Substitutions in a nanobody directed at an archaeal DUF357 protein

A helical surface that mixes large aromatic and aliphatic side chains with charged ones poses a double problem: a binder must cover the nonpolar area, yet compensate any polar group that it cuts off from water. The site considered here is such a surface, on a DUF357 domain-containing protein from a Candidatus Aenigmatarchaeota archaeon. All structures and binding outcomes below come from prediction, and none has been measured.

Target sequence: MSTEEKLREEIKKWMKRLEEAVEKTRALNNKGGEFLANIKAYQSDSLHFYQKGDLIRSFEALIWAWAYLEIGKDIGILG

Starting nanobody (VHH): QVQLVESGGGLVQTGDSLRLSCAASGRTFGIMIMGWFRQAPGKERELVAAISWIGGSTYYADFAKGRFTISRDNAKNMLYLRMSSLKPEDTAVYYCAAFSIQRLGNYLGFKLYWGQGTQVTVSS

Backbone model:
Amino acid sequence: MSTEEKLREEIKKWMKRLEEAVEKTRALNNKGGEFLANIKAYQSDSLHFYQKGDLIRSFEALIWAWAYLEIGKDIGILG
Amino acid sequence: QVQLVESGGGLVQTGDSLRLSCAASGRTFGIMIMGWFRQAPGKERELVAAISWIGGSTYYADFAKGRFTISRDNAKNMLYLRMSSLKPEDTAVYYCAAFSIQRLGNYLGFKLYWGQGTQVTVSS
């Protein structure tokens, strides 16, 4: 498997794990709602870049989405 | 483990500028994003600005746009926040945060690290 193919598989794996985590996540206040909207926007961006073959930007968008999710949970605005 | 130490806070007047610094140490290889948060008395901790370690892209909260600049020095593992045109409503404890990928047993996972905070007080 090429390095590019390995990166594609890693991105798909992390995208799936993020989708599952987001399904279990609820906004606990208005700021949490803003975070959740940003998470979903970054999920869309990641898929967009993935489909265009821009794996670096796809991965970056995915990391931003995960960061919003983990931060939101840690500061108590997502549950 | 990652350790974060903020500095540069203090008492300033409305309209002043101030630069906050955050030194990251320890196992910094996995840092993906760093950011600044703030918490005013009786309020929730809120995101101020963040910067991607990989791509250099930035995020700013609406209240920070045009007044605050986040930057980094990857070689020194330093994160900065330059704040200008400060207002009394910017009074808060400012925290550095690092979002890191790291090994968790046989898997890779994410971990969030926080600094101890530095106080910024803006008088009218």

Residues are numbered sequentially along each chain, not by an antibody scheme. Each variant is made from, and compared with, the incumbent, the best nanobody so far. The first incumbent is the starting design, which the model cannot place reliably on the target.

Variant 1 has asparagine in place of Ser57, in CDR2, and ranks level with the incumbent. Neither design settles into a trustworthy pose, so there are no contacts to compare, and the substitution is not kept.

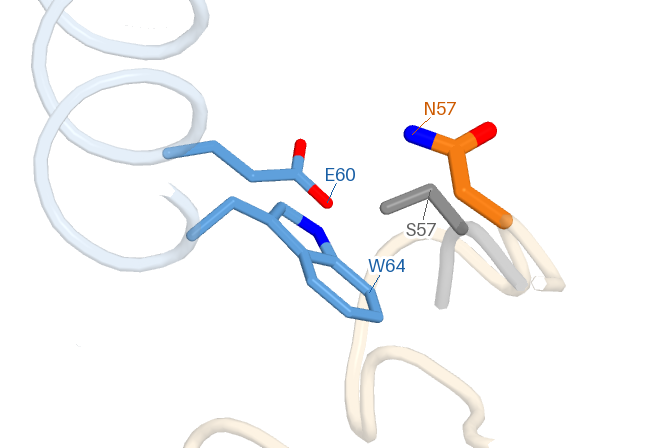
Asparagine in place of Ser57, with the old side chain in gray, the new one in orange, and target residues Glu60 and Trp64 in blue. The close-ups each come from a single predicted structure, whose polar contacts are dashed; the discussion ignores those that don't recur across predictions.

Variant 2, with methionine in place of Ile33 in CDR1 and aspartate in place of Leu108 in CDR3, is predicted to bind about as well as the incumbent. A pose does emerge: Met33 lies against target Ile63, Trp64 and Ala67, while Asp108 forms a salt bridge with target Lys13 and rests on Trp14. These plausible contacts bring no evident gain, and the starting design stays.

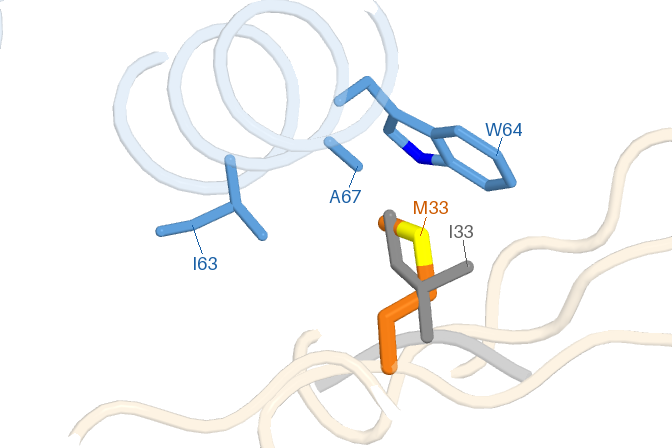
Methionine in place of Ile33, with target residues Ile63, Trp64 and Ala67.

Variant 3 combines proline in place of Ser57 with leucine in place of Phe99 and tryptophan in place of Phe110, both in CDR3, and it ranks lower. With no dependable pose before or after, contacts cannot explain the decline. All three substitutions are dropped.

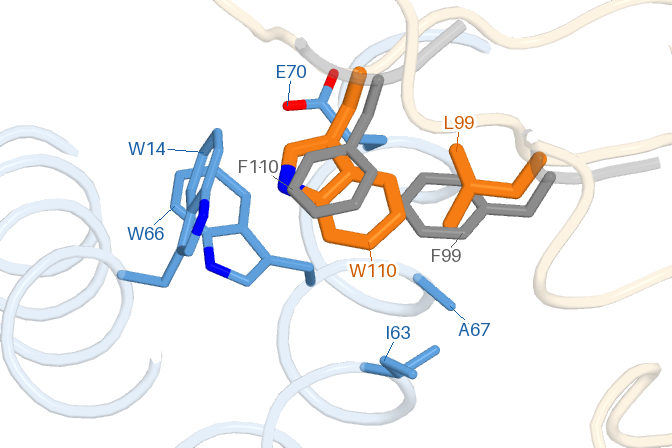
Tryptophan in place of Phe110 and leucine in place of Phe99, with target residues Trp14, Ile63, Trp66, Ala67 and Glu70.

Variant 4 puts leucine in place of Ala50 and aspartate in place of Tyr59, both in CDR2, and is far more likely to bind, by the model. Where the incumbent has no defined interface, Leu50 now nestles against target Trp64, Tyr68 and Ile71. Asp59 hydrogen-bonds to target Tyr42 and Tyr68 and also lies against Trp64 and Tyr68. Leucine probably fills nonpolar space that alanine cannot reach, and a carboxylate is a good acceptor for tyrosine hydroxyls. The gain belongs to the pair, and this variant becomes the incumbent.

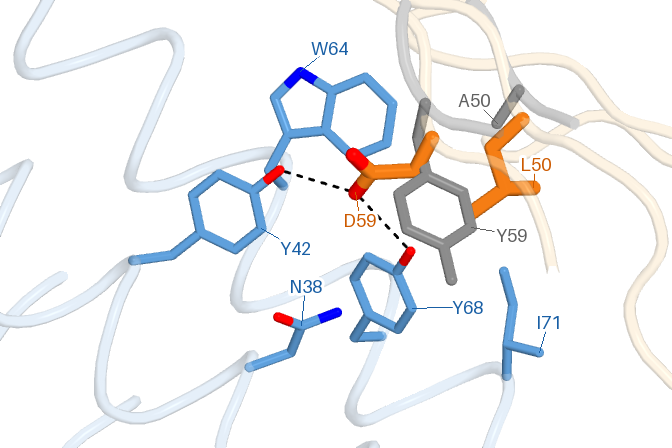
Aspartate in place of Tyr59 and leucine in place of Ala50, with target residues Asn38, Tyr42, Trp64, Tyr68 and Ile71.

With tyrosine in place of Met32, in CDR1, variant 5 is expected to be a weaker binder. Both side chains sit against target Phe59 and Ile63, so the contacts alone do not account for the difference. Flexible methionine may conform to this nonpolar patch better than a rigid ring bearing a hydroxyl. Met32 is retained.

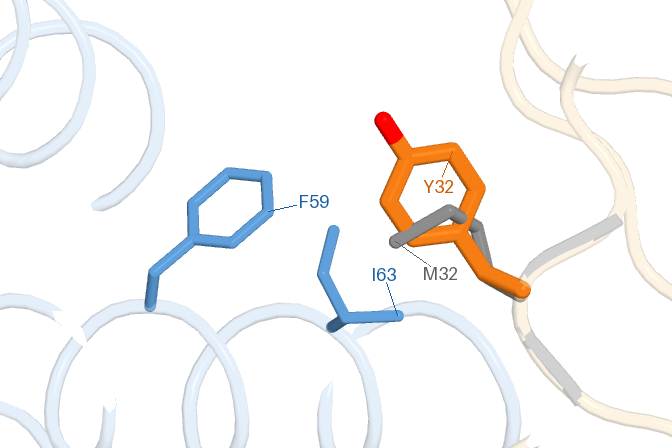
Tyrosine in place of Met32, with target residues Phe59 and Ile63.

Variant 6 carries serine in place of Gly55, in CDR2, and is predicted to bind better. Glycine only grazes target Glu60, whereas serine forms a hydrogen bond to it. A small hydroxyl donor suits a carboxylate, and this bond is the likely source of the gain, although reduced loop flexibility could contribute. Ser55 joins Leu50 and Asp59 in the new incumbent.

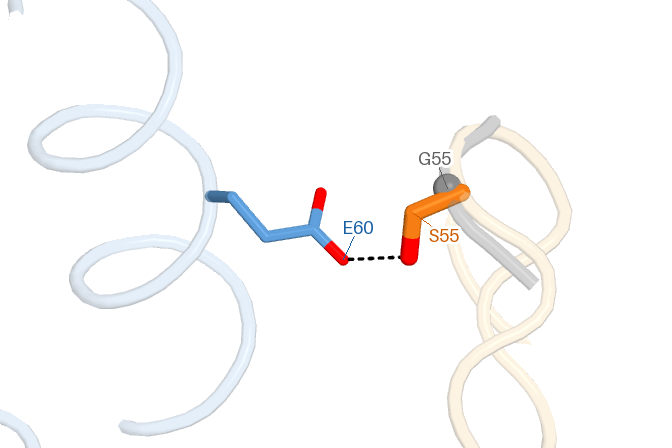
Serine in place of Gly55, with target residue Glu60.

Variant 7 has serine in place of Leu50 and, in CDR3, glutamine in place of Tyr107 and leucine in place of Phe110; it ranks far lower. Ser50 still meets target Trp64 and hydrogen-bonds to Tyr68, but no longer reaches Ile71. Leu110 keeps target Trp14 and Trp66 while losing Ile63, and Gln107 gives up a faint contact with target Arg17. Elsewhere, binder Asp59 loses its bond to target Tyr42, and binder Ile101 picks up target Phe59. Thinner nonpolar packing is a reasonable explanation, though no single substitution can be blamed. The incumbent stands.

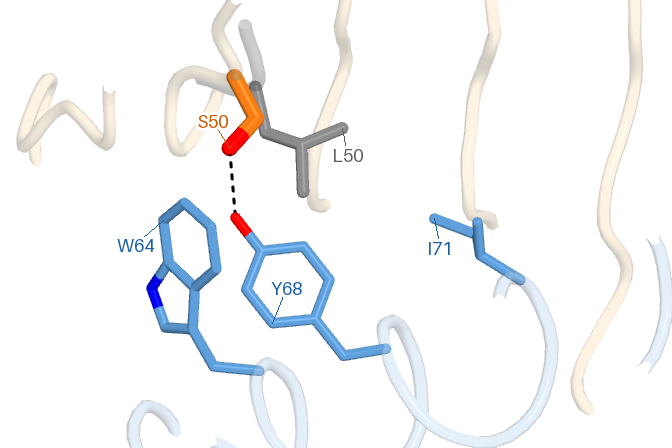
Serine in place of Leu50, with target residues Trp64, Tyr68 and Ile71.

Variant 8, with alanine in place of Leu50 and tyrosine in place of Asp59, is expected to be a much weaker binder. Ala50 touches target Trp64 but falls short of Tyr68 and Ile71. Tyr59 merely brushes target Tyr68, and the hydrogen bonds made by aspartate are gone. This return to the starting residues suggests that Ser55 cannot stand in for Leu50 and Asp59, which are both kept.

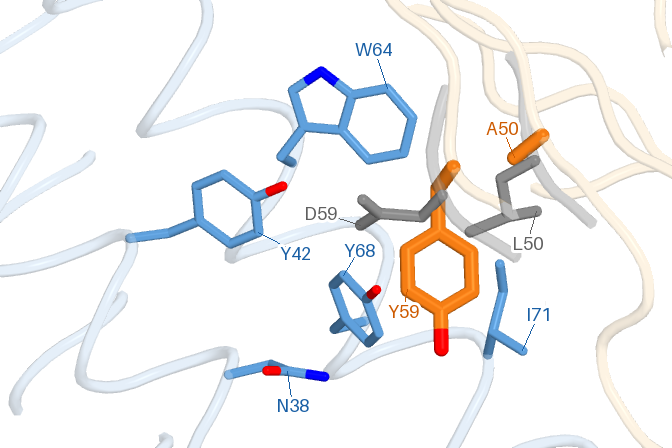
Tyrosine in place of Asp59 and alanine in place of Leu50, with target residues Asn38, Tyr42, Trp64, Tyr68 and Ile71.

Leucine in place of Phe99 makes variant 9 less likely to bind, by the model. The phenyl ring spans target Ile63, Trp66, Ala67 and Glu70, whereas leucine reaches only Ala67 and Glu70. Binder Ile101 gains contact with target Trp14, and the backbone of binder Leu108 bonds to target Arg17, but these apparently do not repay the packing lost with the ring. Phe99 stays.

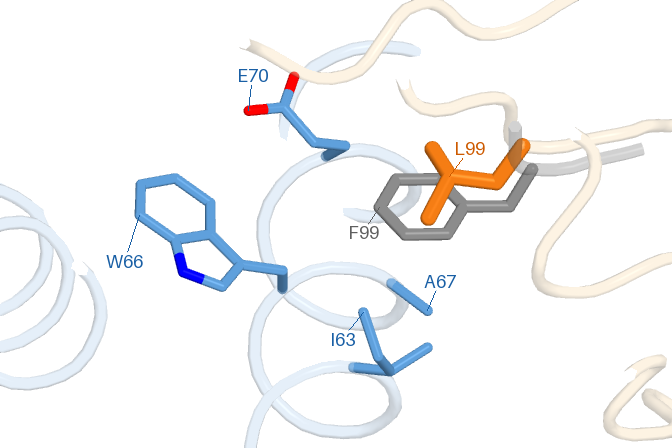
Leucine in place of Phe99, with target residues Ile63, Trp66, Ala67 and Glu70.

Variant 10 has glutamine in place of Tyr107, and its rank is essentially unchanged. Either side chain only skims target Arg17, as expected of a peripheral position. The incumbent keeps tyrosine, and the result suggests that the decline in variant 7 arises mainly at position 50, position 110 or both.

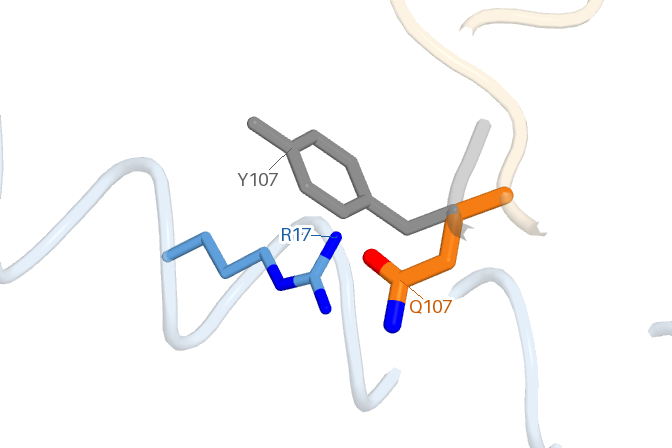
Glutamine in place of Tyr107, with target residue Arg17.

With aspartate in place of Ile33, glutamine in place of Leu50 and asparagine in place of Asp59, variant 11 is predicted to bind far worse. The model no longer finds a reliable pose. In the incumbent, Ile33 covers target Ile63 and Trp64, and Leu50 and Asp59 also converge on that tryptophan. Burying charged or polar groups at positions 33 and 50 is probably costly, but the three effects cannot be separated. None of the substitutions is kept.

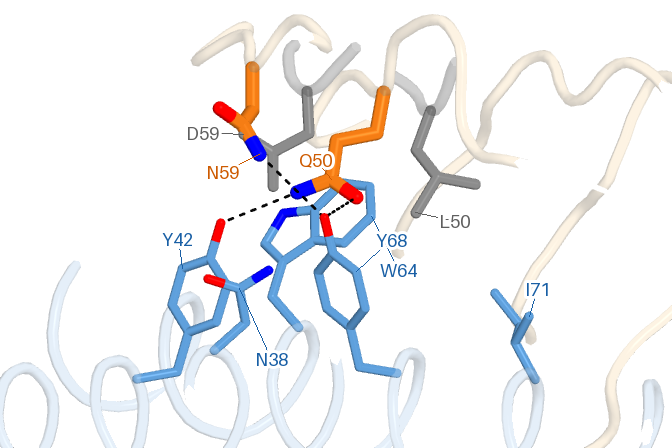
Glutamine in place of Leu50 and asparagine in place of Asp59, with target residues Asn38, Tyr42, Trp64, Tyr68 and Ile71.

Variant 12 puts glutamate in place of Asp59 and is, by the model, about as likely to bind as the incumbent. The longer acid preserves the hydrogen bonds to target Tyr42 and Tyr68 and the contact with Trp64, though it no longer packs against Tyr68. The position seems to accept a carboxylate at either length. Aspartate is carried forward.

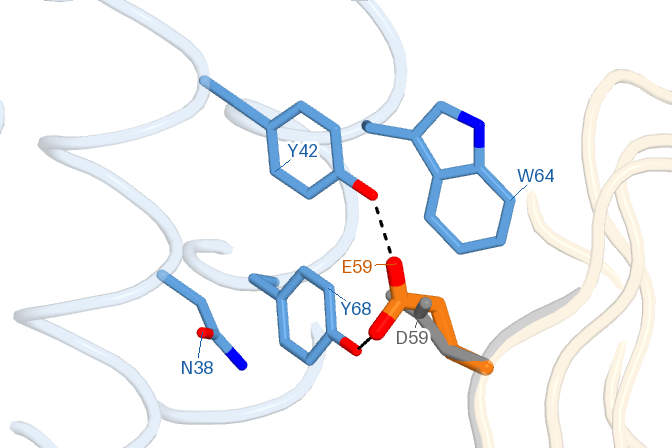
Glutamate in place of Asp59, with target residues Asn38, Tyr42, Trp64 and Tyr68.

Variant 13, with glutamate in place of Ser55, ranks far lower. The serine hydrogen bond gives way to a carboxylate pressed against that of target Glu60, and binder Ser52 loses its own bond to Glu60. New packing of binder Leu47 on target Tyr68 and binder Ile101 on target Trp14 does not compensate. Charge repulsion and the lost hydrogen bonds are the likely causes, and Ser55 remains.

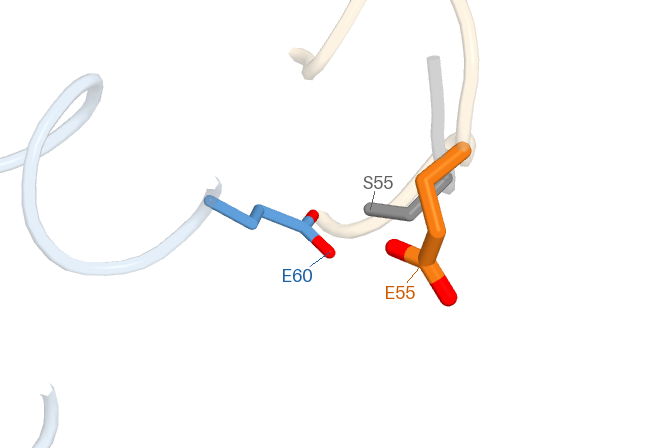
Glutamate in place of Ser55, with target residue Glu60.

Variant 14 carries asparagine in place of Ile33, leucine in place of Ser55 and serine in place of Phe99, and is much less likely to bind, by the model. No credible pose remains. The substitutions remove nonpolar side chains that cover target Ile63 and its neighbors, along with a donor to target Glu60. Any of these losses could contribute, and the incumbent is unchanged.

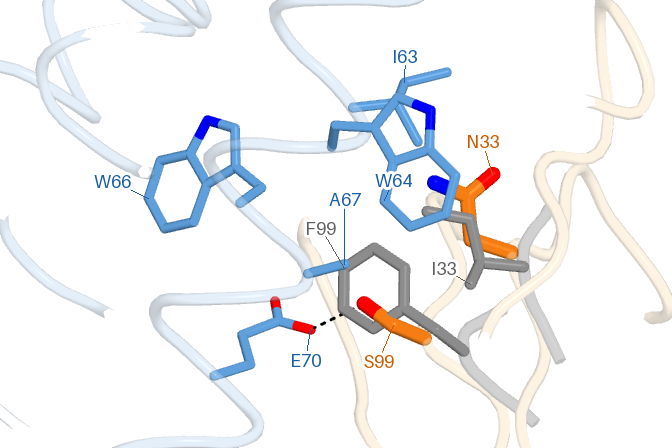
Serine in place of Phe99 and asparagine in place of Ile33, with target residues Ile63, Trp64, Trp66, Ala67 and Glu70.

With arginine in place of Ser57 and tyrosine in place of Phe99, variant 15 is predicted to bind worse. Ser57 has only glancing contact with target Glu60 and Trp64, whereas Arg57 lies along Tyr42 and Trp64 and hydrogen-bonds to Tyr42. Tyr99 keeps the packing of phenylalanine and adds a bond to target Glu70. Binder Leu50, however, loses target Ile71. That loss, or the cost of desolvating the new polar groups, may outweigh the added bonds. Neither substitution is adopted.

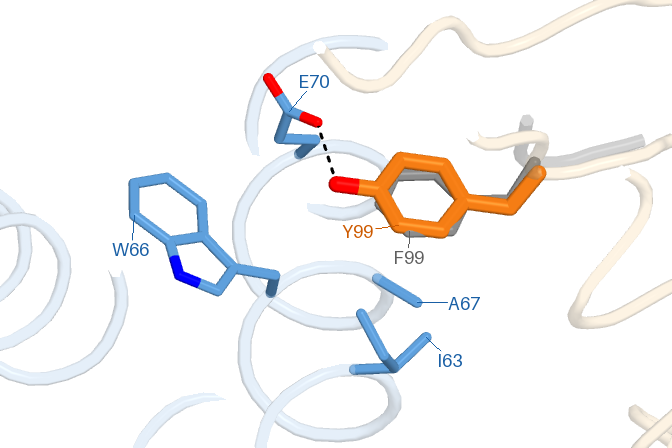
Tyrosine in place of Phe99, with target residues Ile63, Trp66, Ala67 and Glu70.

Variant 16 has histidine in place of Leu112, in CDR3, and is expected to be a far weaker binder. Leucine rests on target Ile71 and Asp74. Histidine stays against Asp74 and hydrogen-bonds to it but leaves Ile71, and binder Asp59 loses its bond to target Tyr42. As in variants 7, 8 and 15, reduced contact with target Ile71 accompanies a decline, suggesting that nonpolar cover there is worth more than an extra polar bond. Leu112 is retained.

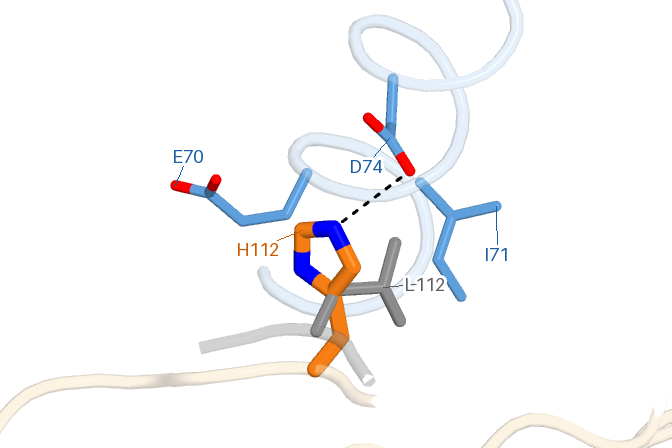
Histidine in place of Leu112, with target residues Glu70, Ile71 and Asp74.

Variant 17 combines asparagine in place of Ser57 with glutamate in place of Leu108 and arginine in place of Gly109, both in CDR3, and it ranks higher. Leu108 only brushes target Trp14 and Arg17, whereas Glu108 lies against Trp14 and forms a salt bridge with Lys13, despite the like charge of target Glu10 nearby. Contacts remain marginal at position 57, with target Glu60 and Trp64, and at position 109, with target Trp14. Binder Asp59 loses its bond to target Tyr42, which therefore appears dispensable. The salt bridge is a plausible source of the gain, but no variant isolates it, and a similar bridge in variant 2 comes with no improvement in a different background. All three substitutions pass into the new incumbent.

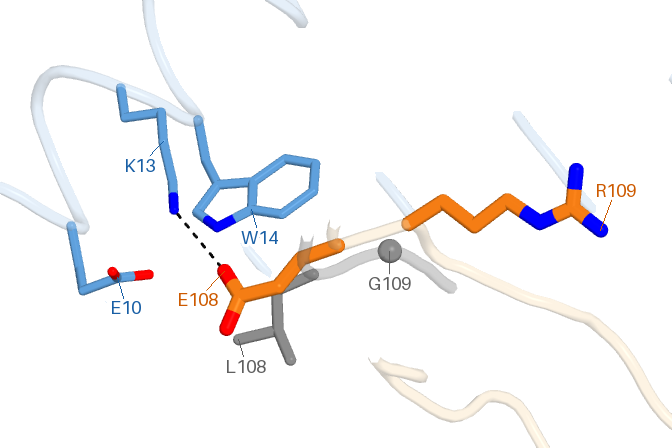
Glutamate in place of Leu108 and arginine in place of Gly109, with target residues Glu10, Lys13 and Trp14.

Leucine in place of Ile33 leaves variant 18 ranked on a par with the incumbent. Both isomers cover target Ile63 and Trp64, and leucine also reaches Ala67 without clear benefit. Nonpolar character seems to matter more here than the branching pattern, and isoleucine stays.

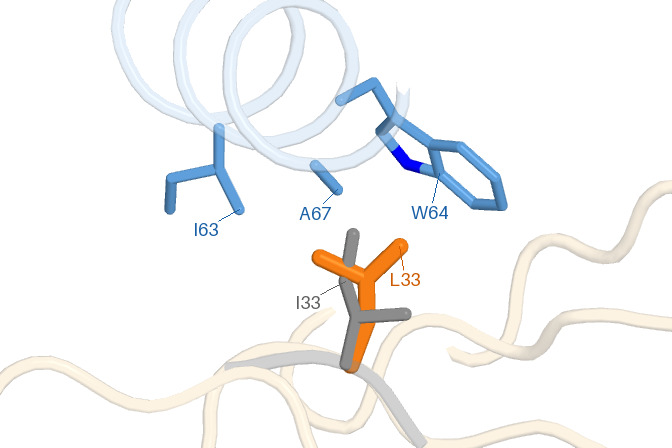
Leucine in place of Ile33, with target residues Ile63, Trp64 and Ala67.

The best design overall is variant 17, which is predicted to bind far better than the starting nanobody and has a confidently modelled interface. It differs from the start by Leu50, Ser55, Asn57, Asp59, Glu108 and Arg109.

Final sequence: QVQLVESGGGLVQTGDSLRLSCAASGRTFGIMIMGWFRQAPGKERELVALISWISGNTDYADFAKGRFTISRDNAKNMLYLRMSSLKPEDTAVYYCAAFSIQRLGNYERFKLYWGQGTQVTVSS

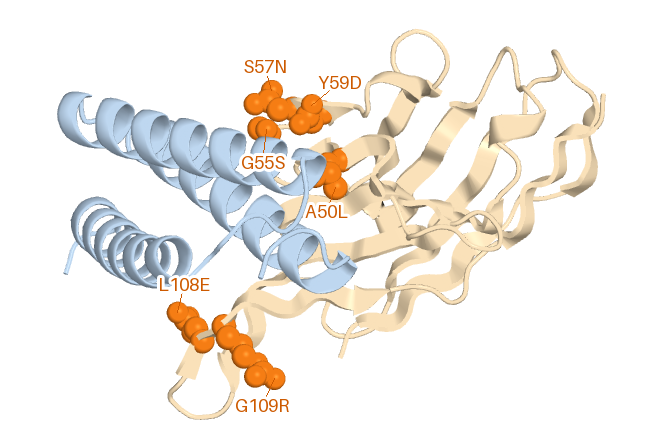
The whole final complex, with the target in pale blue, the nanobody in pale orange and the side chains that differ from the start as orange spheres.

The predictions favor a binder that covers the target's nonpolar helical face with sizeable hydrophobic side chains. Binder Met32 and an aliphatic residue at 33 cover target Phe59, Ile63 and Trp64 between them, while Leu50 spans target Trp64, Tyr68 and Ile71. Binder Phe99 reaches target Ile63, Trp66 and Ala67, and Phe110 meets target Trp14 and Trp66. Binder Leu112 and framework Phe37 complete the cover of target Ile71, while framework Trp114 bonds to target Asp74 and rests on Ile75.

Around this core, the predictions favor matched polar groups: small donors at binder positions 52 and 55 for target Glu60, an acid of either length at 59 for target Tyr68 and, less certainly, glutamate at 108 for target Lys13. They disfavor an acid at 55, tyrosine at 32, leucine at 99 and histidine at 112, as well as combinations that put small or polar residues at 33, 50 or 99. On this surface, a new hydrogen bond is not predicted to repay the loss of nonpolar packing, particularly on target Ile71.